# A helical minibinder against Suppressor of hairless

A tryptophan on a strand, with an acidic loop beside it, marked this site on the IPT/TIG domain of Suppressor of hairless from Drosophila melanogaster. The structures and binding effects described here were all computed, not measured.

The target: PIVNSLNLNGGGDVAMLELSGDNFTPHLQVWFGDVEAETMYRCTETLLCVVPEISQFRGEWLWVRQPTQVPISLVRNDGIIYATGLTFTYT

The starting minibinder, 73 residues long: SSPAERRKLSNIILYLKIALRILEKSDGSIKSLERLKKRIESLKKKFGKDERFMKIYKSVKSKIDRLIKKKRQ

Predicted structure:
């Protein structure tokens, strides 16, 4: 799978991230750093996921005064990890 | 070390953290655990002087060893 862009859809009570790309399958989960996000497969070009709350991150990811960037990965249900090369920034 | 080496090491550390989280939920087969163990030992040869790497390496190795022992009893 290849991820081309991330699109934040944060108009409601829950922030959602849309991943646009290619070769997606229903067996992929989106990970923000080392935190797994609830992921919904839409089609081979689109994944949607719930942006994890900052409180779900462990020690070294906690932020007191600066925006924090986390890498986005796709993890297949058999354990294969795909680096997307993209980051998400918490503001 | 160079910026490229630091980025490569950071990616490796992240992947080990993800692997640990997956192992906390699911243990896989003995064969897959032994392959993962062989891979992390190879990485230790390259990055065993780095304290951040060693911290996550120890956690992953300990988890793998416990899972293999559990499956072989």
């Amino acid at each position: 799978p290849i991820v081309n862009s991330l699109n934040l859809n944060g108009g409601g009570d829950v922030a959602m991230l849309e991943l646009s790309g290619d070769n997606f399958t229903p067996h992929l989960q989106v990970w923000f750093g080392d935190v797994e996000a609830e992921t919904m497969y839409r089609c081979t070009e689109t994944l949607l996921c719930v942006v994890p709350e900052i409180s779900q991150f462990r020690g070294e990811w906690l932020w007191v005064r600066q925006p924090t960037q986390v890498p986005i990965s796709l993890v297949r249900n058999d354990g294969i990890i795909y680096a997307t090369g993209l980051t998400f920034t918490y503001t | 070390s160079s910026p490229a080496e630091r980025r490569k090491l950071s990616n490796i550390i992240l992947y080990l953290k993800i692997a640990l989280r997956i192992l906390e939920k699911s243990d896989g087969s003995i064969k897959s655990l032994e392959r993962l163990k062989k891979r992390i030992e190879s990485l230790k040869k390259k990055f065993g002087k780095d304290e951040r790497f060693m911290k996550i390496y120890k956690s992953v190795k300990s988890k793998i060893d416990r899972l293999i022992k559990k499956k072989r009893q």

Each mutant was made from the best design so far, the incumbent, and compared with it. All mutations were in the binder.

## The face of helix 1

We began with S10R+L14D+R21K+L36K. The binder's Leu14 lay against the target's Gly33 and Pro71, and its Arg21 against Trp31, Asp34 and Arg58; Ser10 and Leu36 had no steady partner. The mutant ranked far worse and could not be placed reliably on the target. No single mutation could be blamed.

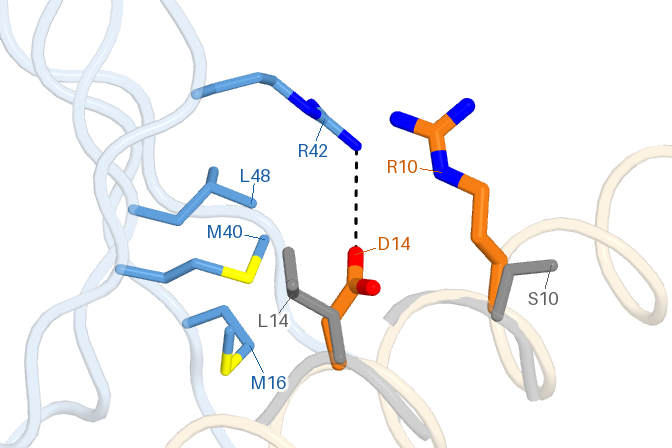
L14D and S10R with target Met16, Met40, Arg42 and Leu48, the old binder overlaid on the new pose (old side chains gray, new orange, target residues blue). In every panel, a dashed line is a polar contact in that particular model; the text counts only contacts that most of the models share.

L14D+E24K changed the same leucine along with Glu24, which formed a salt bridge to target Arg58. This was a far poorer predicted binder, with an uncertain position. A charge in place of the packed leucine was a plausible cause, though the charge reversal could also have contributed.

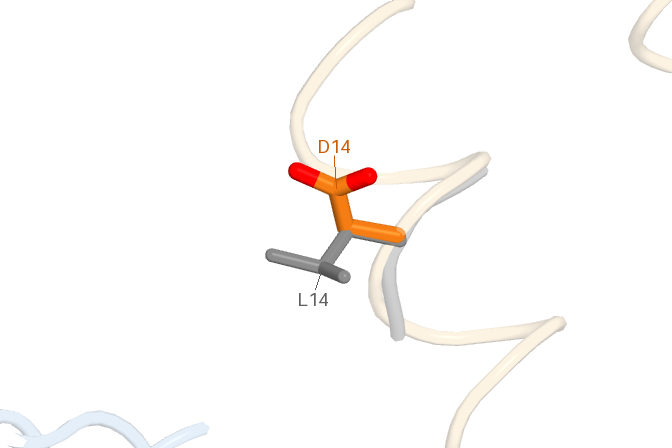
L14D in overlay, with no target residue close enough to draw.

K25H replaced the lysine paired with target Glu36. It was predicted to be very damaging, and no dependable complex emerged. Histidine, shorter and mostly neutral, probably could not sustain the salt bridge.

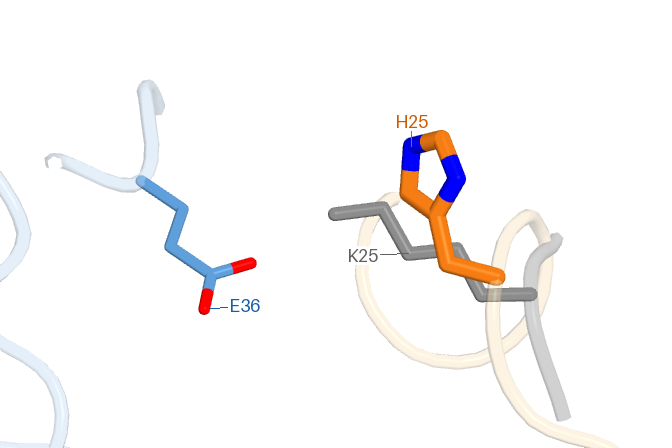
K25H with target Glu36.

## Helix 1 and the adjoining loop

S26L+K55N altered a loop residue and a helix 3 residue, neither in steady contact. The mutant ranked better and became the incumbent. Leu26 rested on target Asp78 and Gly79, while Asn55 found no partner and Glu24 lost its bridge. The added packing was the likelier explanation, though it was not isolated.

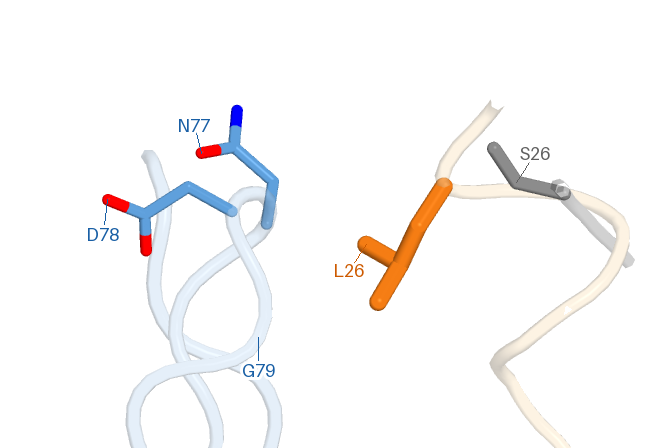
S26L in overlay, with target Asn77, Asp78 and Gly79.

In K17E+R21W+I22H+L26H, the outgoing residues all had target partners: Glu60 for Lys17, Trp31 and Asp34 for Arg21, Trp31 for Ile22, and Asp78 and Gly79 for Leu26. The set was expected to hurt badly. No credible pose remained, perhaps because charge pairing and packing were disturbed together.

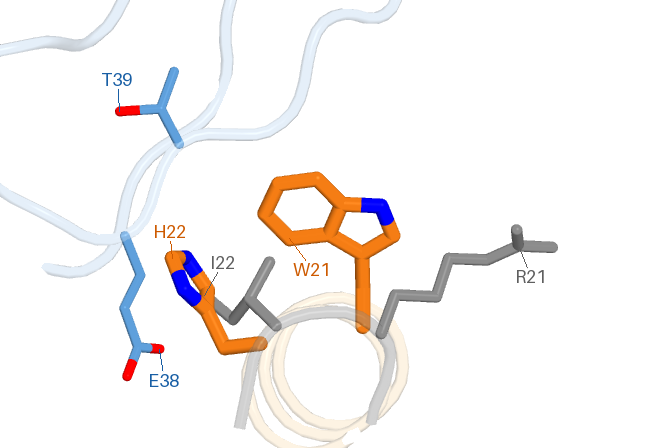
R21W and I22H in overlay, with target Glu38 and Thr39.

L14K+I18V+R21Q+L26Q revisited Arg21 and Leu26, along with Leu14, then on target Gly33, Asp34 and Pro71, and Ile18, on target Trp31 and Ile81. It was predicted to bind far more weakly. Its placement was unreliable, possibly because so much hydrophobic surface had gone.

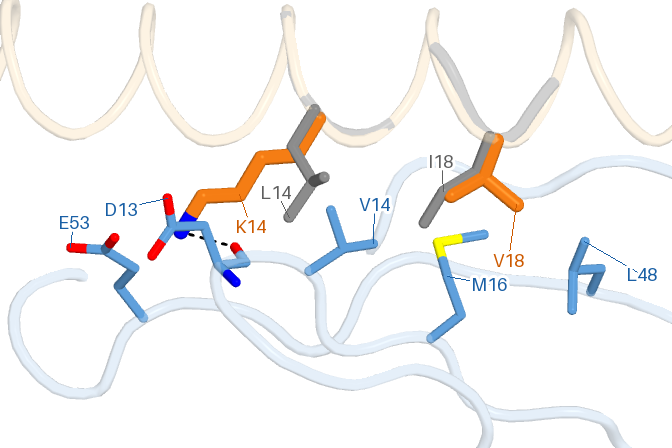
L14K and I18V in overlay, with target Asp13, Val14, Met16, Leu48 and Glu53.

S10Q+K17V replaced the unengaged Ser10 and the lysine bridging to target Glu60. The pair was predicted to be tolerated, and the incumbent stayed. Gln10 met target Leu62 and Trp63, and Val17 met Asp34, but binder Ile22 and Leu26 lost contacts. Gains at one end of the helix seemed to offset losses at the other.

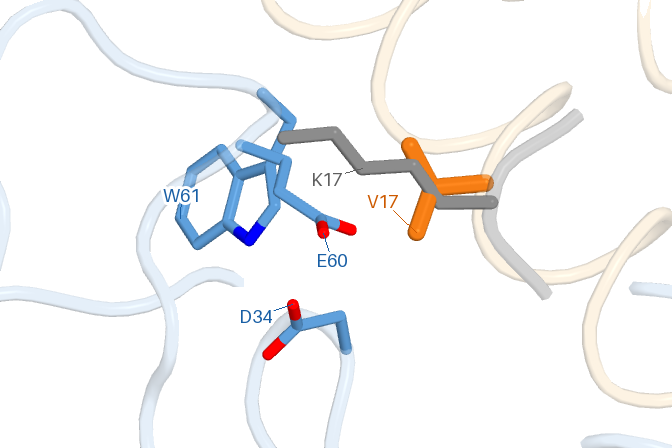
K17V with target Asp34, Glu60 and Trp61.

## Across the three helices

R52Y replaced a helix 3 arginine that also paired with target Glu60. The mutant ranked far worse, without a trustworthy pose, suggesting that positive charge here helped to seat the binder.

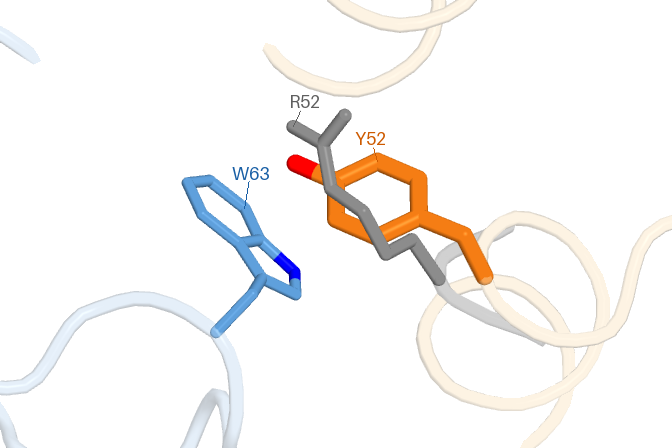
R52Y in overlay, with target Trp63.

K17N+R21S removed the charges facing target Glu60 and Asp34. The result was a far poorer predicted binder that could not be positioned with confidence. Serine was probably too short to lie across Trp31 and reach the Asp34 backbone as arginine had.

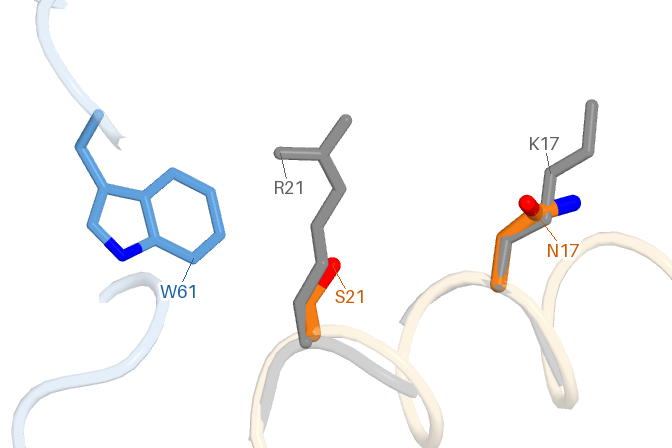
R21S and K17N in overlay, with target Trp61.

R21Y+D27G put a ring in place of that same arginine and changed a loop aspartate with no steady contact. This was predicted to be very damaging, and the pose was again doubtful. Tyrosine could offer no salt bridge, though glycine may also have loosened the loop.

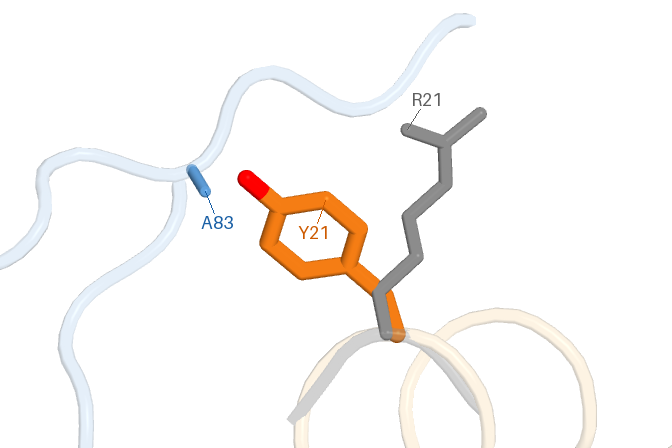
R21Y in overlay, with target Ala83.

L36K alone changed a helix 2 leucine with no regular target partner. It ranked slightly better and was carried forward. Lys36 made no steady contact at this stage either, so the contacts did not explain the gain.

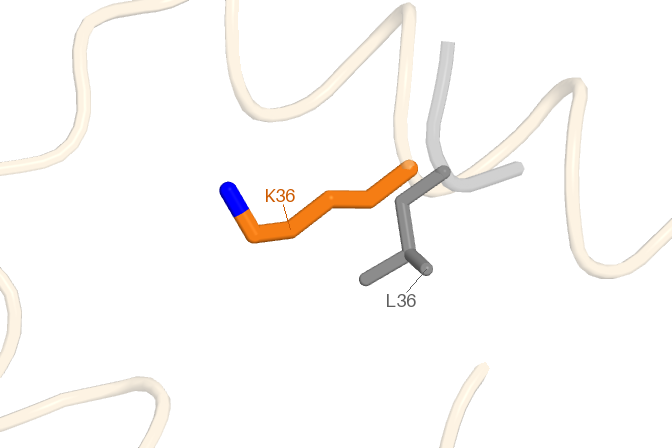
L36K, with no target residue close enough to draw.

## Around target Trp31, Asp34 and Ile81

L14D+I18V changed the leucine on target Gly33, Asp34 and Pro71 and trimmed the isoleucine on Trp31 and Ile81. The mutant was predicted to bind far more weakly and had no reliable placement. Every charged replacement of Leu14 had fared this way, suggesting a need for hydrophobic packing, although none was tested alone.

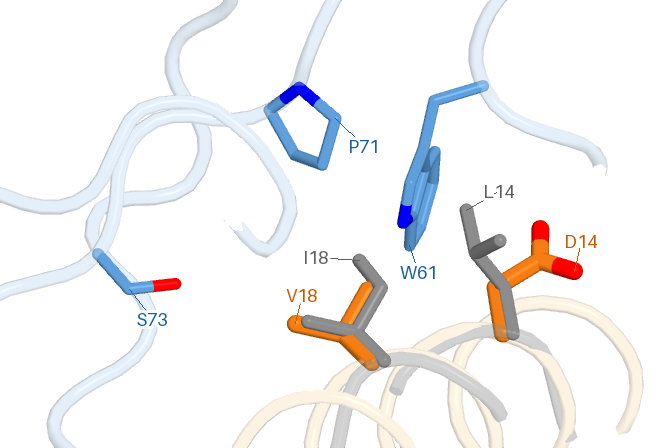
I18V and L14D in overlay, with target Trp61, Pro71 and Ser73.

Y15E+L26T replaced the tyrosine on target Ile81 and the leucine on Asp78 and Gly79. It ranked about the same and was not kept. Glu15 still touched Ile81, Thr26 had no steady partner, and binder Glu24 regained target Arg58, perhaps in compensation.

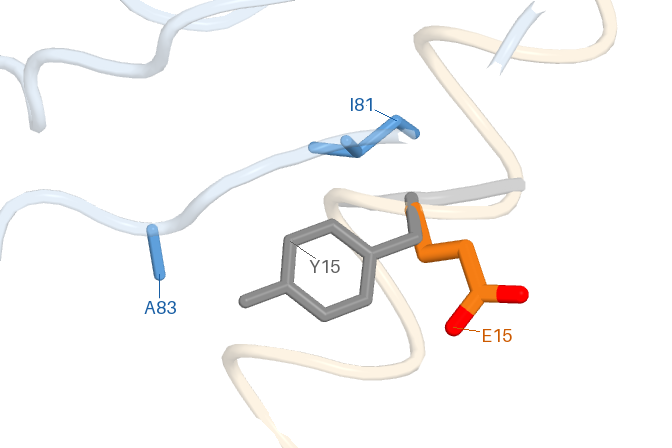
Y15E with target Ile81 and Ala83.

R21K alone exchanged the arginine that touched target Trp31, Asp34 and Arg58. A better predicted binder, it became the incumbent. Lysine kept the Trp31 packing, the Asp34 salt bridge and the hydrogen bond to that residue's backbone. It no longer crowded the positive Arg58, which probably eased repulsion.

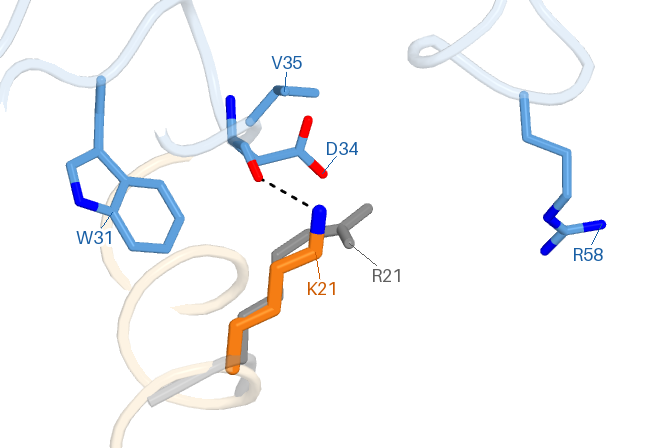
R21K with target Trp31, Asp34, Val35 and Arg58.

## The center and its flanking loops

In I12A+K17S+K46E+Y57F, only Lys17 had been in steady contact, by then against target Asp34. The combination was expected to hurt. Ser17 hydrogen-bonded to Asp34 and helix 1 gained contacts with target Trp61 and Trp63, but binder Ile22 and Leu26 lost theirs. Those losses may have outweighed the gains.

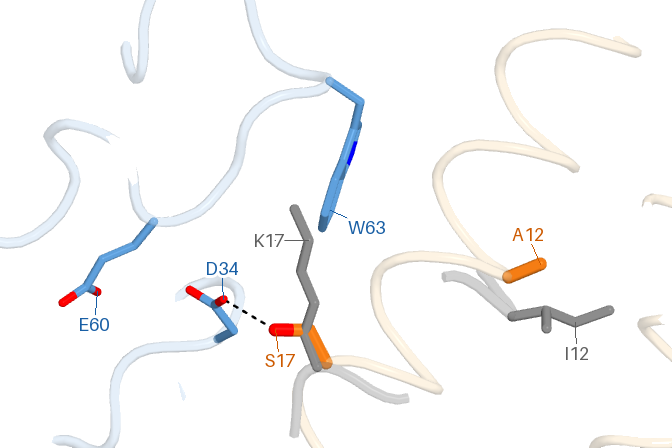
K17S and I12A with target Asp34, Glu60 and Trp63.

K21R+L26M changed the lysine on target Trp31 and Asp34 and the leucine on Asp78 and Gly79. It ranked far worse. Arg21 again approached target Arg58, while Met26 only grazed Asn77, Asp78 and Gly79. Renewed repulsion and looser packing could both have contributed.

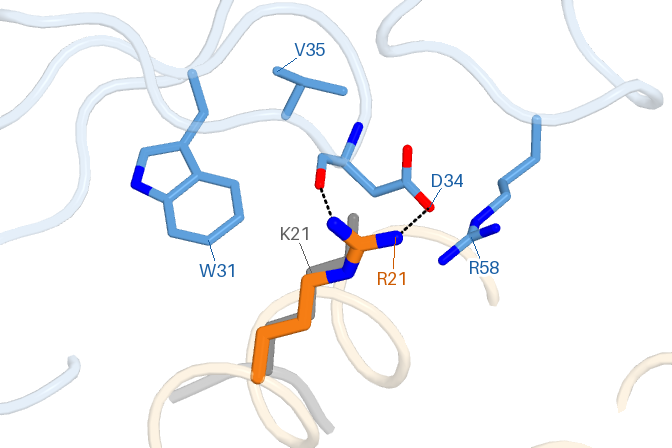
K21R with target Trp31, Asp34, Val35 and Arg58.

S10R+K17S+G28L+S59K replaced the lysine on target Asp34 and three residues without steady partners. Predicted to bind more tightly, it became the incumbent. In a shifted pose, Arg10 lay on target Trp63, Ser17 hydrogen-bonded to Asp34, Leu28 took over Asp78 from Leu26, and Lys59 paired with Glu60. Because K17S had also appeared in a poorer mutant, the benefit probably depended on the accompanying mutations.

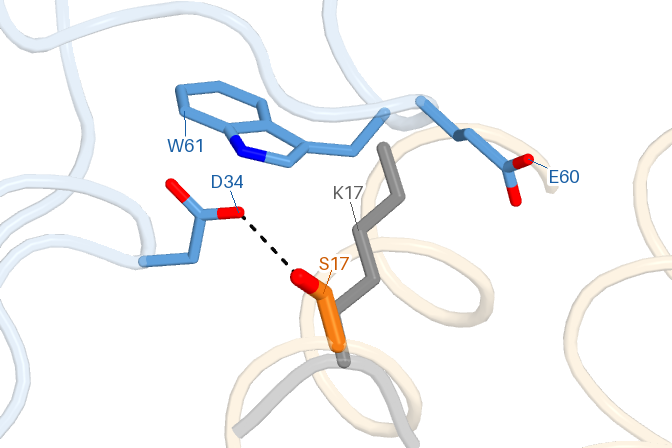
K17S with target Asp34, Glu60 and Trp61.

I12S+E51K altered residues in helices 1 and 3, neither steadily touching the target. It was expected to help slightly and was retained. The new side chains had no steady partners either, leaving the gain unexplained.

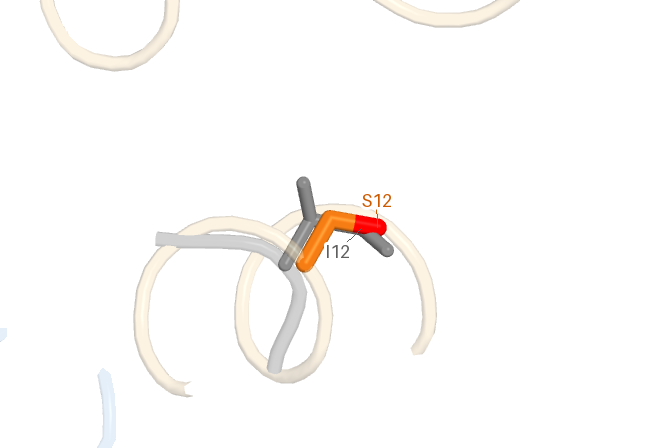
I12S, with no target residue close enough to draw.

## The whole interface

That last mutant was the overall best. Carrying S10R+I12S+K17S+R21K+S26L+G28L+L36K+E51K+K55N+S59K, it ranked far better than the start and had a confidently predicted interface.

Its sequence: SSPAERRKLRNSILYLSIALKILEKLDLSIKSLERKKKRIESLKKKFGKDKRFMNIYKKVKSKIDRLIKKKRQ

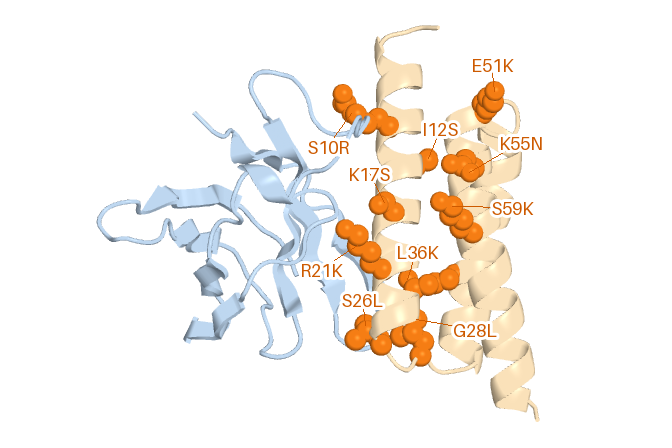
The final complex, target pale blue and binder pale orange, with side chains that differ from the start as orange spheres.

The predictions favored a hydrophobic stripe along binder helix 1: Leu14 against target Gly33, Trp63 and Pro71, and Ile18 and Ile22 over Trp31 and Ile81. Beside it, they favored lysine at position 21 for target Asp34 and at position 25 for Glu36. Arginine was preferred to tyrosine at position 52, although its contact finally lay with target Leu62.

Other contacts had less direct support: binder Arg10 and Ile13 on target Leu62 and Trp63, a small hydrogen-bonding Ser17 at Asp34, loop leucines at Asn77 and Asp78, and Lys36 reaching the Gly79 backbone. Binder positions 15 and 17 appeared to allow some variety. The predictions argued against histidine at position 25 and, from combined mutations only, against a charge at 14 or a neutral residue at 21. At 21 they favored a positive side chain that reached the target's Asp34 while staying clear of its Arg58.